# Editing a minibinder against an Enterobacterales HD family hydrolase

Target, an HD family hydrolase from Enterobacterales: MSYIATTTNKHFYYLDVRIEDIDIQDIASGLANECRFNGLIDNFYSVAQHLVYVSYLVAPEYALEALLHDASEAYVKDLPSTISDAVNFADLMMLATEKRDLEIDVGSNWLMLDDIPESDFVVNPLTPPQAKSMFLRRFYELCKGKING

Starting binder: NSSEARKLFILFLPLQARVVRYLYKNPNVSKEELVKVIKDIFKDIFEDNGFPDLVLSDDAAEMLVDIFMDDGDIDDEEAFEKLEKAFKEMLQ

In silico complex, binder last:
Amino acid sequence: MSYIATTTNKHFYYLDVRIEDIDIQDIASGLANECRFNGLIDNFYSVAQHLVYVSYLVAPEYALEALLHDASEAYVKDLPSTISDAVNFADLMMLATEKRDLEIDVGSNWLMLDDIPESDFVVNPLTPPQAKSMFLRRFYELCKGKING
Amino acid sequence: NSSEARKLFILFLPLQARVVRYLYKNPNVSKEELVKVIKDIFKDIFEDNGFPDLVLSDDAAEMLVDIFMDDGDIDDEEAFEKLEKAFKEMLQ
Repeated sequence: MSYIATTTNKHFYYLDVRIEDIDIQDIASGLANECRFNGLIDNFYSVAQHLVYVSYLVAPEYALEALLHDASEAYVKDLPSTISDAVNFADLMMLATEKRDLEIDVGSNWLMLDDIPESDFVVNPLTPPQAKSMFLRRFYELCKGKING
Repeated sequence: NSSEARKLFILFLPLQARVVRYLYKNPNVSKEELVKVIKDIFKDIFEDNGFPDLVLSDDAAEMLVDIFMDDGDIDDEEAFEKLEKAFKEMLQ
């Protein structure tokens, strides 16, 4: 049986009977119902939709990392993570695009966006079910291509 | 507690992403080499996230490698279902 061990050679067995309630569907649903820019926009715009856009703004080898870099936001707030520079730059590109299209803080410059280009995307916010479907489709697309080699 | 189980499961996602990136950069990697790489990636991620004592066993690493390197005719969703099931079994 495959298992995780401790450094003292004990087998790690997590006996919480609720483990099967955790899956990618629940993560996708949480991200699709998490609003970006809460309090700054009149419309709902999800983290899930943002992540799909960011996954398209990097080279293919970084795409899954980009899609998943905020996945912990569905379950665990403020979890530390290290992300590739390419993903961080794409995230800023998408932030600049979202500020433009969602008319966030109009007339004010955000210093972190100096010298950051906007992407070619035009942001039209999706409903939570649409964003969930878009996220899952992108996720599965990236898993098969890499698993199949 | 269920919060800890969710944290453990969530950490397999960045693991998957880093393994996928490694495979893109090293398309001819052997199964034996990838077993070593997956164990190192697991250790790095779990140490950084509050589980410094966890080690992926050779058997668990081999199971994941077999799934990642499977070139069968399965669709996208089925491929991830195998990975998700494996991740959950390692926590049971």

Every structure and effect on binding described here came from computation, not experiment.

## Helix 1 and the loop at Asp53

As a result of changing binder Arg6 to Lys and Arg21 to Trp, much predicted affinity was lost. Arg6 had rested against target Ile22 and Tyr75, while Arg21 had made a salt bridge to target Glu65 and a hydrogen bond to Ser84. Trp cannot form that salt bridge, a possible reason the mutant could not be placed reliably.

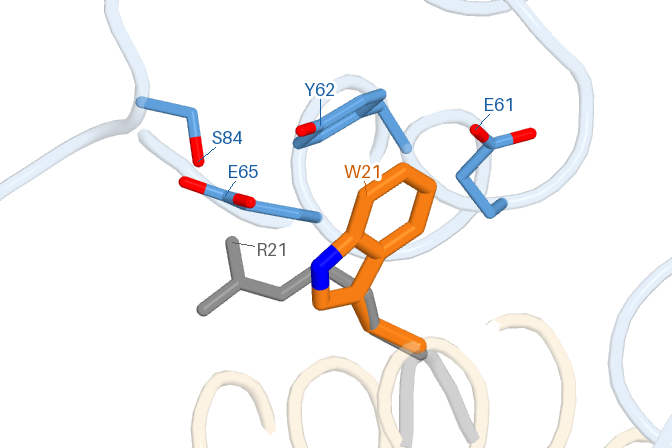
Arg21 to Trp, overlaid on the parent's pose near target Glu61, Tyr62, Glu65 and Ser84, with the old side chain gray, the new one orange and target residues blue. Each close-up shows one of several predicted models, with close polar atoms joined by dashes; the discussion ignores those that don't recur across predictions.

Once Ile10 to Pro and Asp53 to Lys were introduced, the design became a far weaker binder in the model. Ile10 had packed against target Ser72 and Tyr75, and Asp53 had shared a backbone hydrogen bond with target Thr7. No trustworthy pose emerged, perhaps because proline disrupts helices.

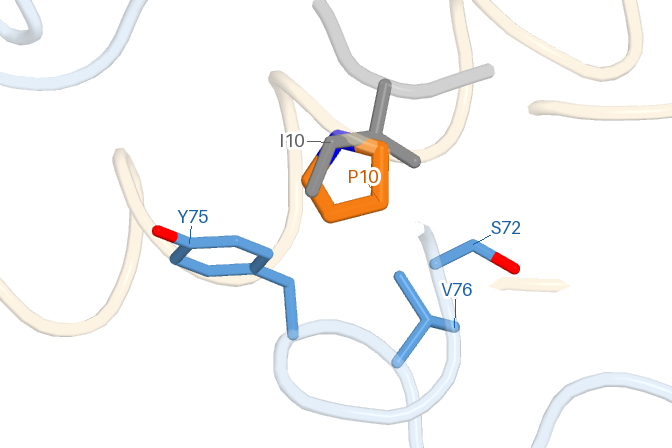
Ile10 to Pro beside target Ser72, Tyr75 and Val76.

Ile10 to Ser with Glu84 to Leu was predicted to reduce affinity sharply from the parent's, and the pose was uncertain. Ser offers little of Ile's hydrophobic bulk, and a Leu side chain cannot reproduce Glu84's hydrogen bond to the backbone of target Ile24. Either could have mattered.

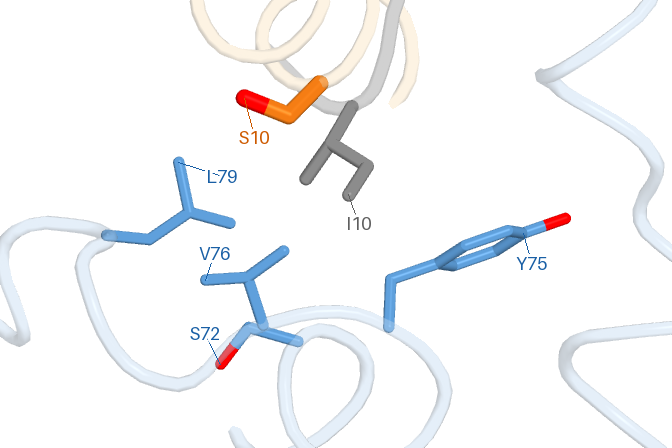
Ile10 to Ser near target Ser72, Tyr75, Val76 and Leu79.

## Helices 3 and 4 and their neighbors

With Asp53 to Glu and Asp76 to Phe in place, the binder badly underperformed the parent in the prediction. Asp76 had sat against target Tyr140 and Lys144, where an acid may suit the nearby positive charge better than a ring. Without a dependable pose, that remained a guess.

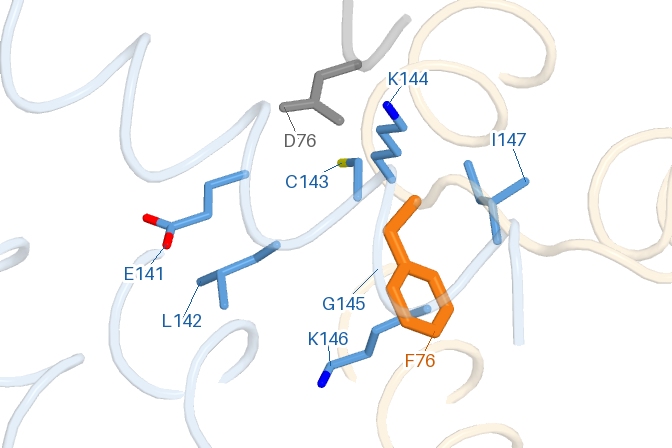
Asp76 to Phe, overlaid on the parent's pose beside target Glu141 through Ile147.

There was reason to expect that Arg21 to Gln, Gly72 to Ala and Phe80 to Leu together made binding much weaker. Gly72 had only grazed target Asn148, but Phe80 had nestled among target Ile24, Phe139, Tyr140 and Cys143. Shrinking it while removing Arg21's charge plausibly weakened two anchors, and the mutant found no convincing placement.

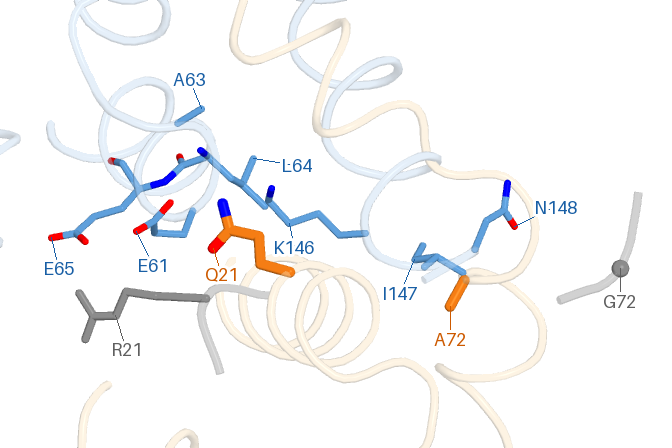
Arg21 to Gln and Gly72 to Ala, overlaid on the parent's pose near target Glu61, Glu65, Ile147 and Asn148.

Changing Phe68 to Trp alone cost a great deal of computed affinity. Phe68 had merely brushed target Lys146 and Ile147, which hardly explained why the pose became unreliable.

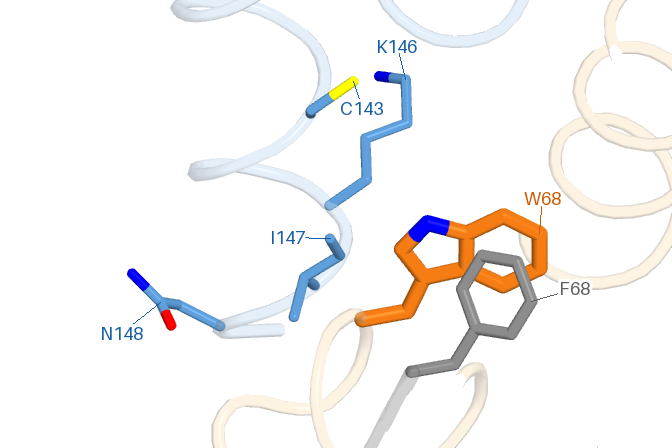
Phe68 to Trp, overlaid on the parent's pose near target Cys143, Lys146, Ile147 and Asn148.

Once Glu81 to Arg was introduced, the design became a tighter binder in the model, and this mutant became the parent. Glu81 had made no lasting contact, and Arg only skimmed target Asp23, Ile24, Gln25 and Tyr140. Reversing the charge near Asp23 may have helped. Elsewhere, binder Asn49 picked up target Leu79, while binder Phe9 lost target Ile27.

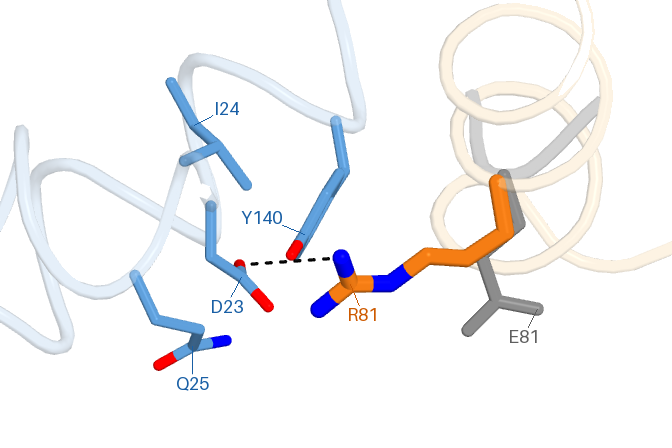
Glu81 to Arg near target Asp23, Ile24, Gln25 and Tyr140.

## Packing along helices 1 and 4

Val20 to Ala, Tyr24 to Met and Ala79 to Leu, compared with the parent, were predicted to reduce affinity greatly. Val20 had covered target Leu64 and Gly145, Tyr24 had lain against target Pro60, Glu61 and Ile147, and Ala79 had touched target Lys144. Thinning helix 1's packing was one possible cause, though the mutant's pose was too doubtful to tell.

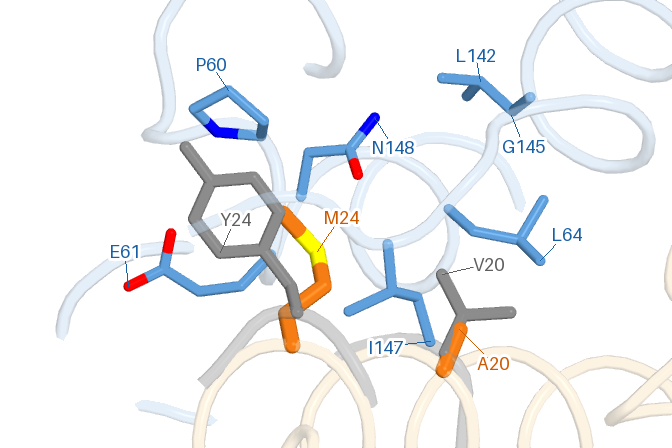
Tyr24 to Met and Val20 to Ala near target Pro60, Glu61, Leu64, Gly145 and Ile147.

With Pro14 to Phe, Ala79 to Phe and Leu91 to Phe in place, the binder far outperformed the parent in the prediction, and all three were kept. Pro14 had lacked a stable contact, whereas Phe14 reached target Leu68, Ser72 and Leu79. Phe79 added target Cys143 to the existing Lys144 contact, and Phe91 stayed on target Ile19.

Extra hydrophobic coverage and a helix relieved of proline could both have helped, but no edit was isolated. The gain came despite lost contacts with target Tyr3 and Ile4.

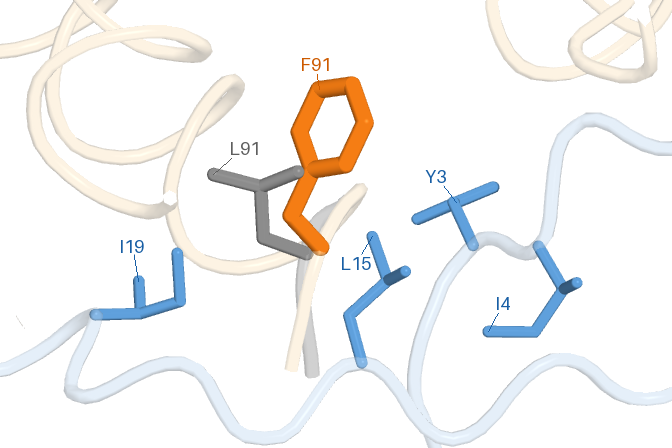
Leu91 to Phe near target Tyr3, Ile4, Leu15 and Ile19.

## The rim around target Tyr140 and Asp23

Glu77 to Asn was expected to make binding neither stronger nor weaker, so the parent stayed. Both side chains leaned on target Tyr140, suggesting that this contact did not need a negative charge.

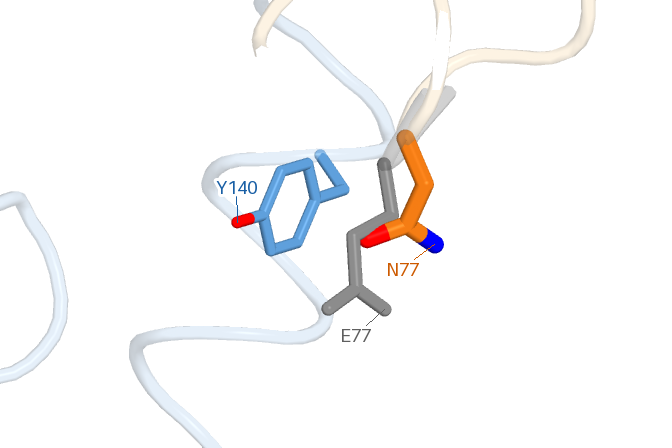
Glu77 to Asn beside target Tyr140.

As a result of Ala5 to Val, predicted affinity was neither gained nor lost, and the edit was dropped. Ala had touched target Val17 and Ile22, while Val met Arg18, Ile19 and Ile22. The site apparently accepted either small hydrophobic residue.

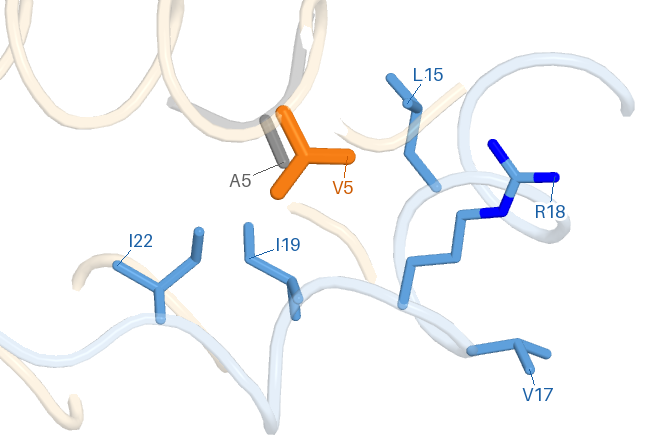
Ala5 to Val among target Leu15, Val17, Arg18, Ile19 and Ile22.

Once Glu84 to Lys was introduced, the modelled binder was neither tighter nor weaker, and the parent remained. Lys turned a like-charge encounter with target Asp23 into a salt bridge. However, the hydrogen bond to the backbone of target Ile24 disappeared, as did binder Lys88's to target Ile22, possibly cancelling the benefit.

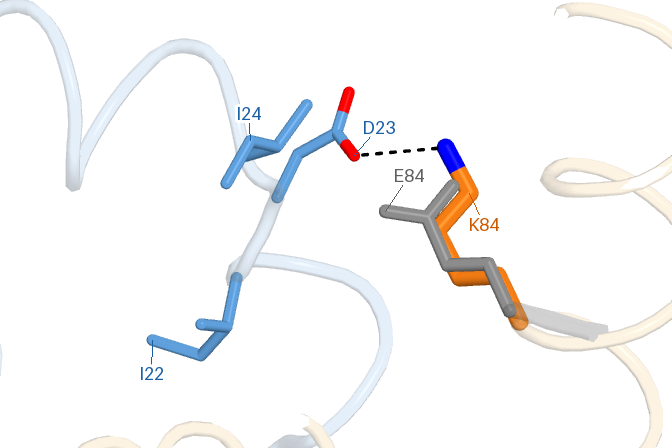
Glu84 to Lys beside target Ile22, Asp23 and Ile24.

## Around target Phe139 and Ile22

Leu13 to Arg with Asp53 to Tyr was predicted to reduce affinity steeply from the parent's. Arg13 kept Leu's neighbors, target Leu68 and Phe139, so the likely problem was a charge in a hydrophobic patch. Tyr53 could also have contributed: it packed against target His11 and Leu15, whereas Asp had by then only brushed Ala5 and Thr6.

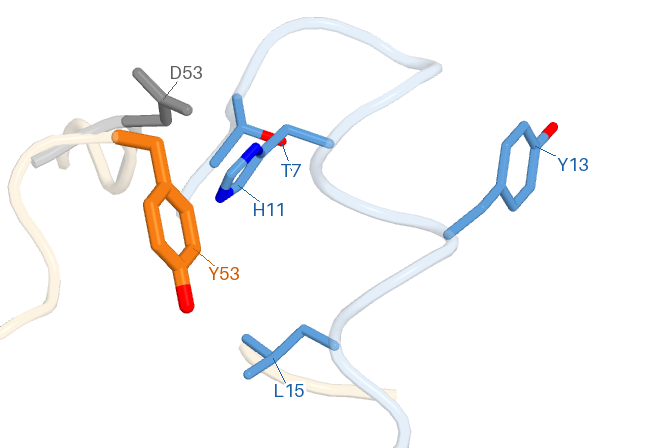
Asp53 to Tyr near target Thr7, His11, Tyr13 and Leu15.

With Phe68 to Trp and Phe80 to Tyr in place, the binder outperformed the parent in the model, and both edits were kept. Phe68 had scarcely reached target Cys143, but Trp hydrogen-bonded to its backbone, a bond binder Gln16 gave up, and packed against target Lys144. Tyr80 retained target Ile24, Phe139 and Tyr140 and added Cys143. Since Trp68 alone had fared badly in the starting binder, its effect seemed to depend on Tyr80, the edits kept in between, or both.

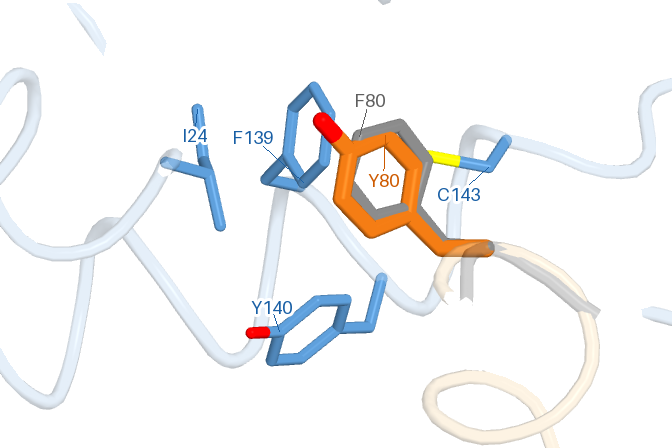
Phe80 to Tyr among target Ile24, Phe139, Tyr140 and Cys143.

Arg6 to Lys was expected to leave binding about as strong, and was not carried forward. Lys packed against target Ile22 and Tyr75 just as Arg had. This pointed toward Trp21 as the trouble in the first mutant, although the parent had since changed.

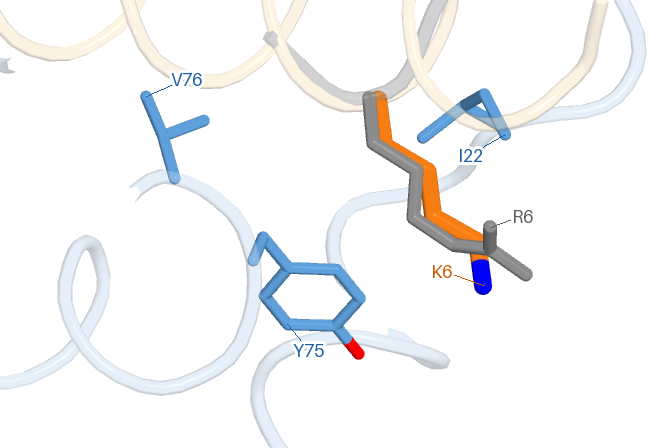
Arg6 to Lys beside target Ile22, Tyr75 and Val76.

## What this target wants from a binder

The best design, predicted to bind far better than the start, combined Pro14 to Phe, Phe68 to Trp, Ala79 to Phe, Phe80 to Tyr, Glu81 to Arg and Leu91 to Phe.

Final binder: NSSEARKLFILFLFLQARVVRYLYKNPNVSKEELVKVIKDIFKDIFEDNGFPDLVLSDDAAEMLVDIWMDDGDIDDEEFYRKLEKAFKEMFQ

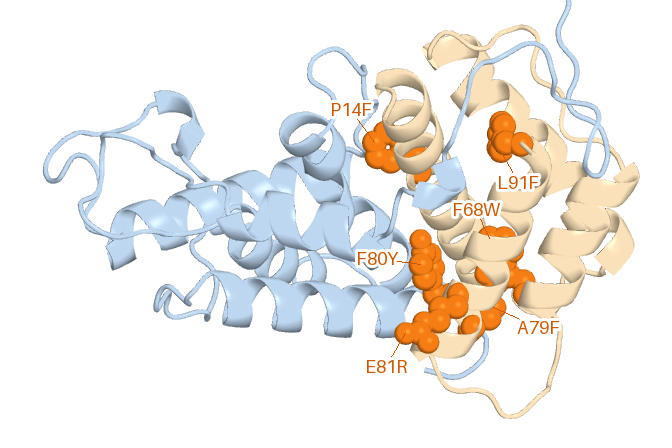
The final complex, with the target pale blue, the binder pale orange and side chains changed from the start as orange spheres.

The predictions favored an interface carried by binder helices 1 and 4. On helix 1, that meant hydrophobic Phe9, Ile10, Leu13 and Val20 over target Ile22, Ile27, Leu64, Leu68 and Leu79, with Tyr24 on target Pro60 and Arg21 paired with target Glu65. Phe14 belonged to a favored set but had no steady contact in the final model.

On the other side, they favored aromatics at binder 79 and 80 against target Phe139 to Lys144, supported in this setting by Trp68, plus Phe91 on target Ile19 and Arg over Glu at binder 81. Binder positions 5, 6, 77 and 84 tolerated the alternatives tried singly.

The predictions argued against proline or serine at binder 10, charge at 13, smaller side chains at 20, 24 or 80, and replacing Arg21, Asp53 or Asp76. Each of those warnings came from combined edits, so none was established for one position alone.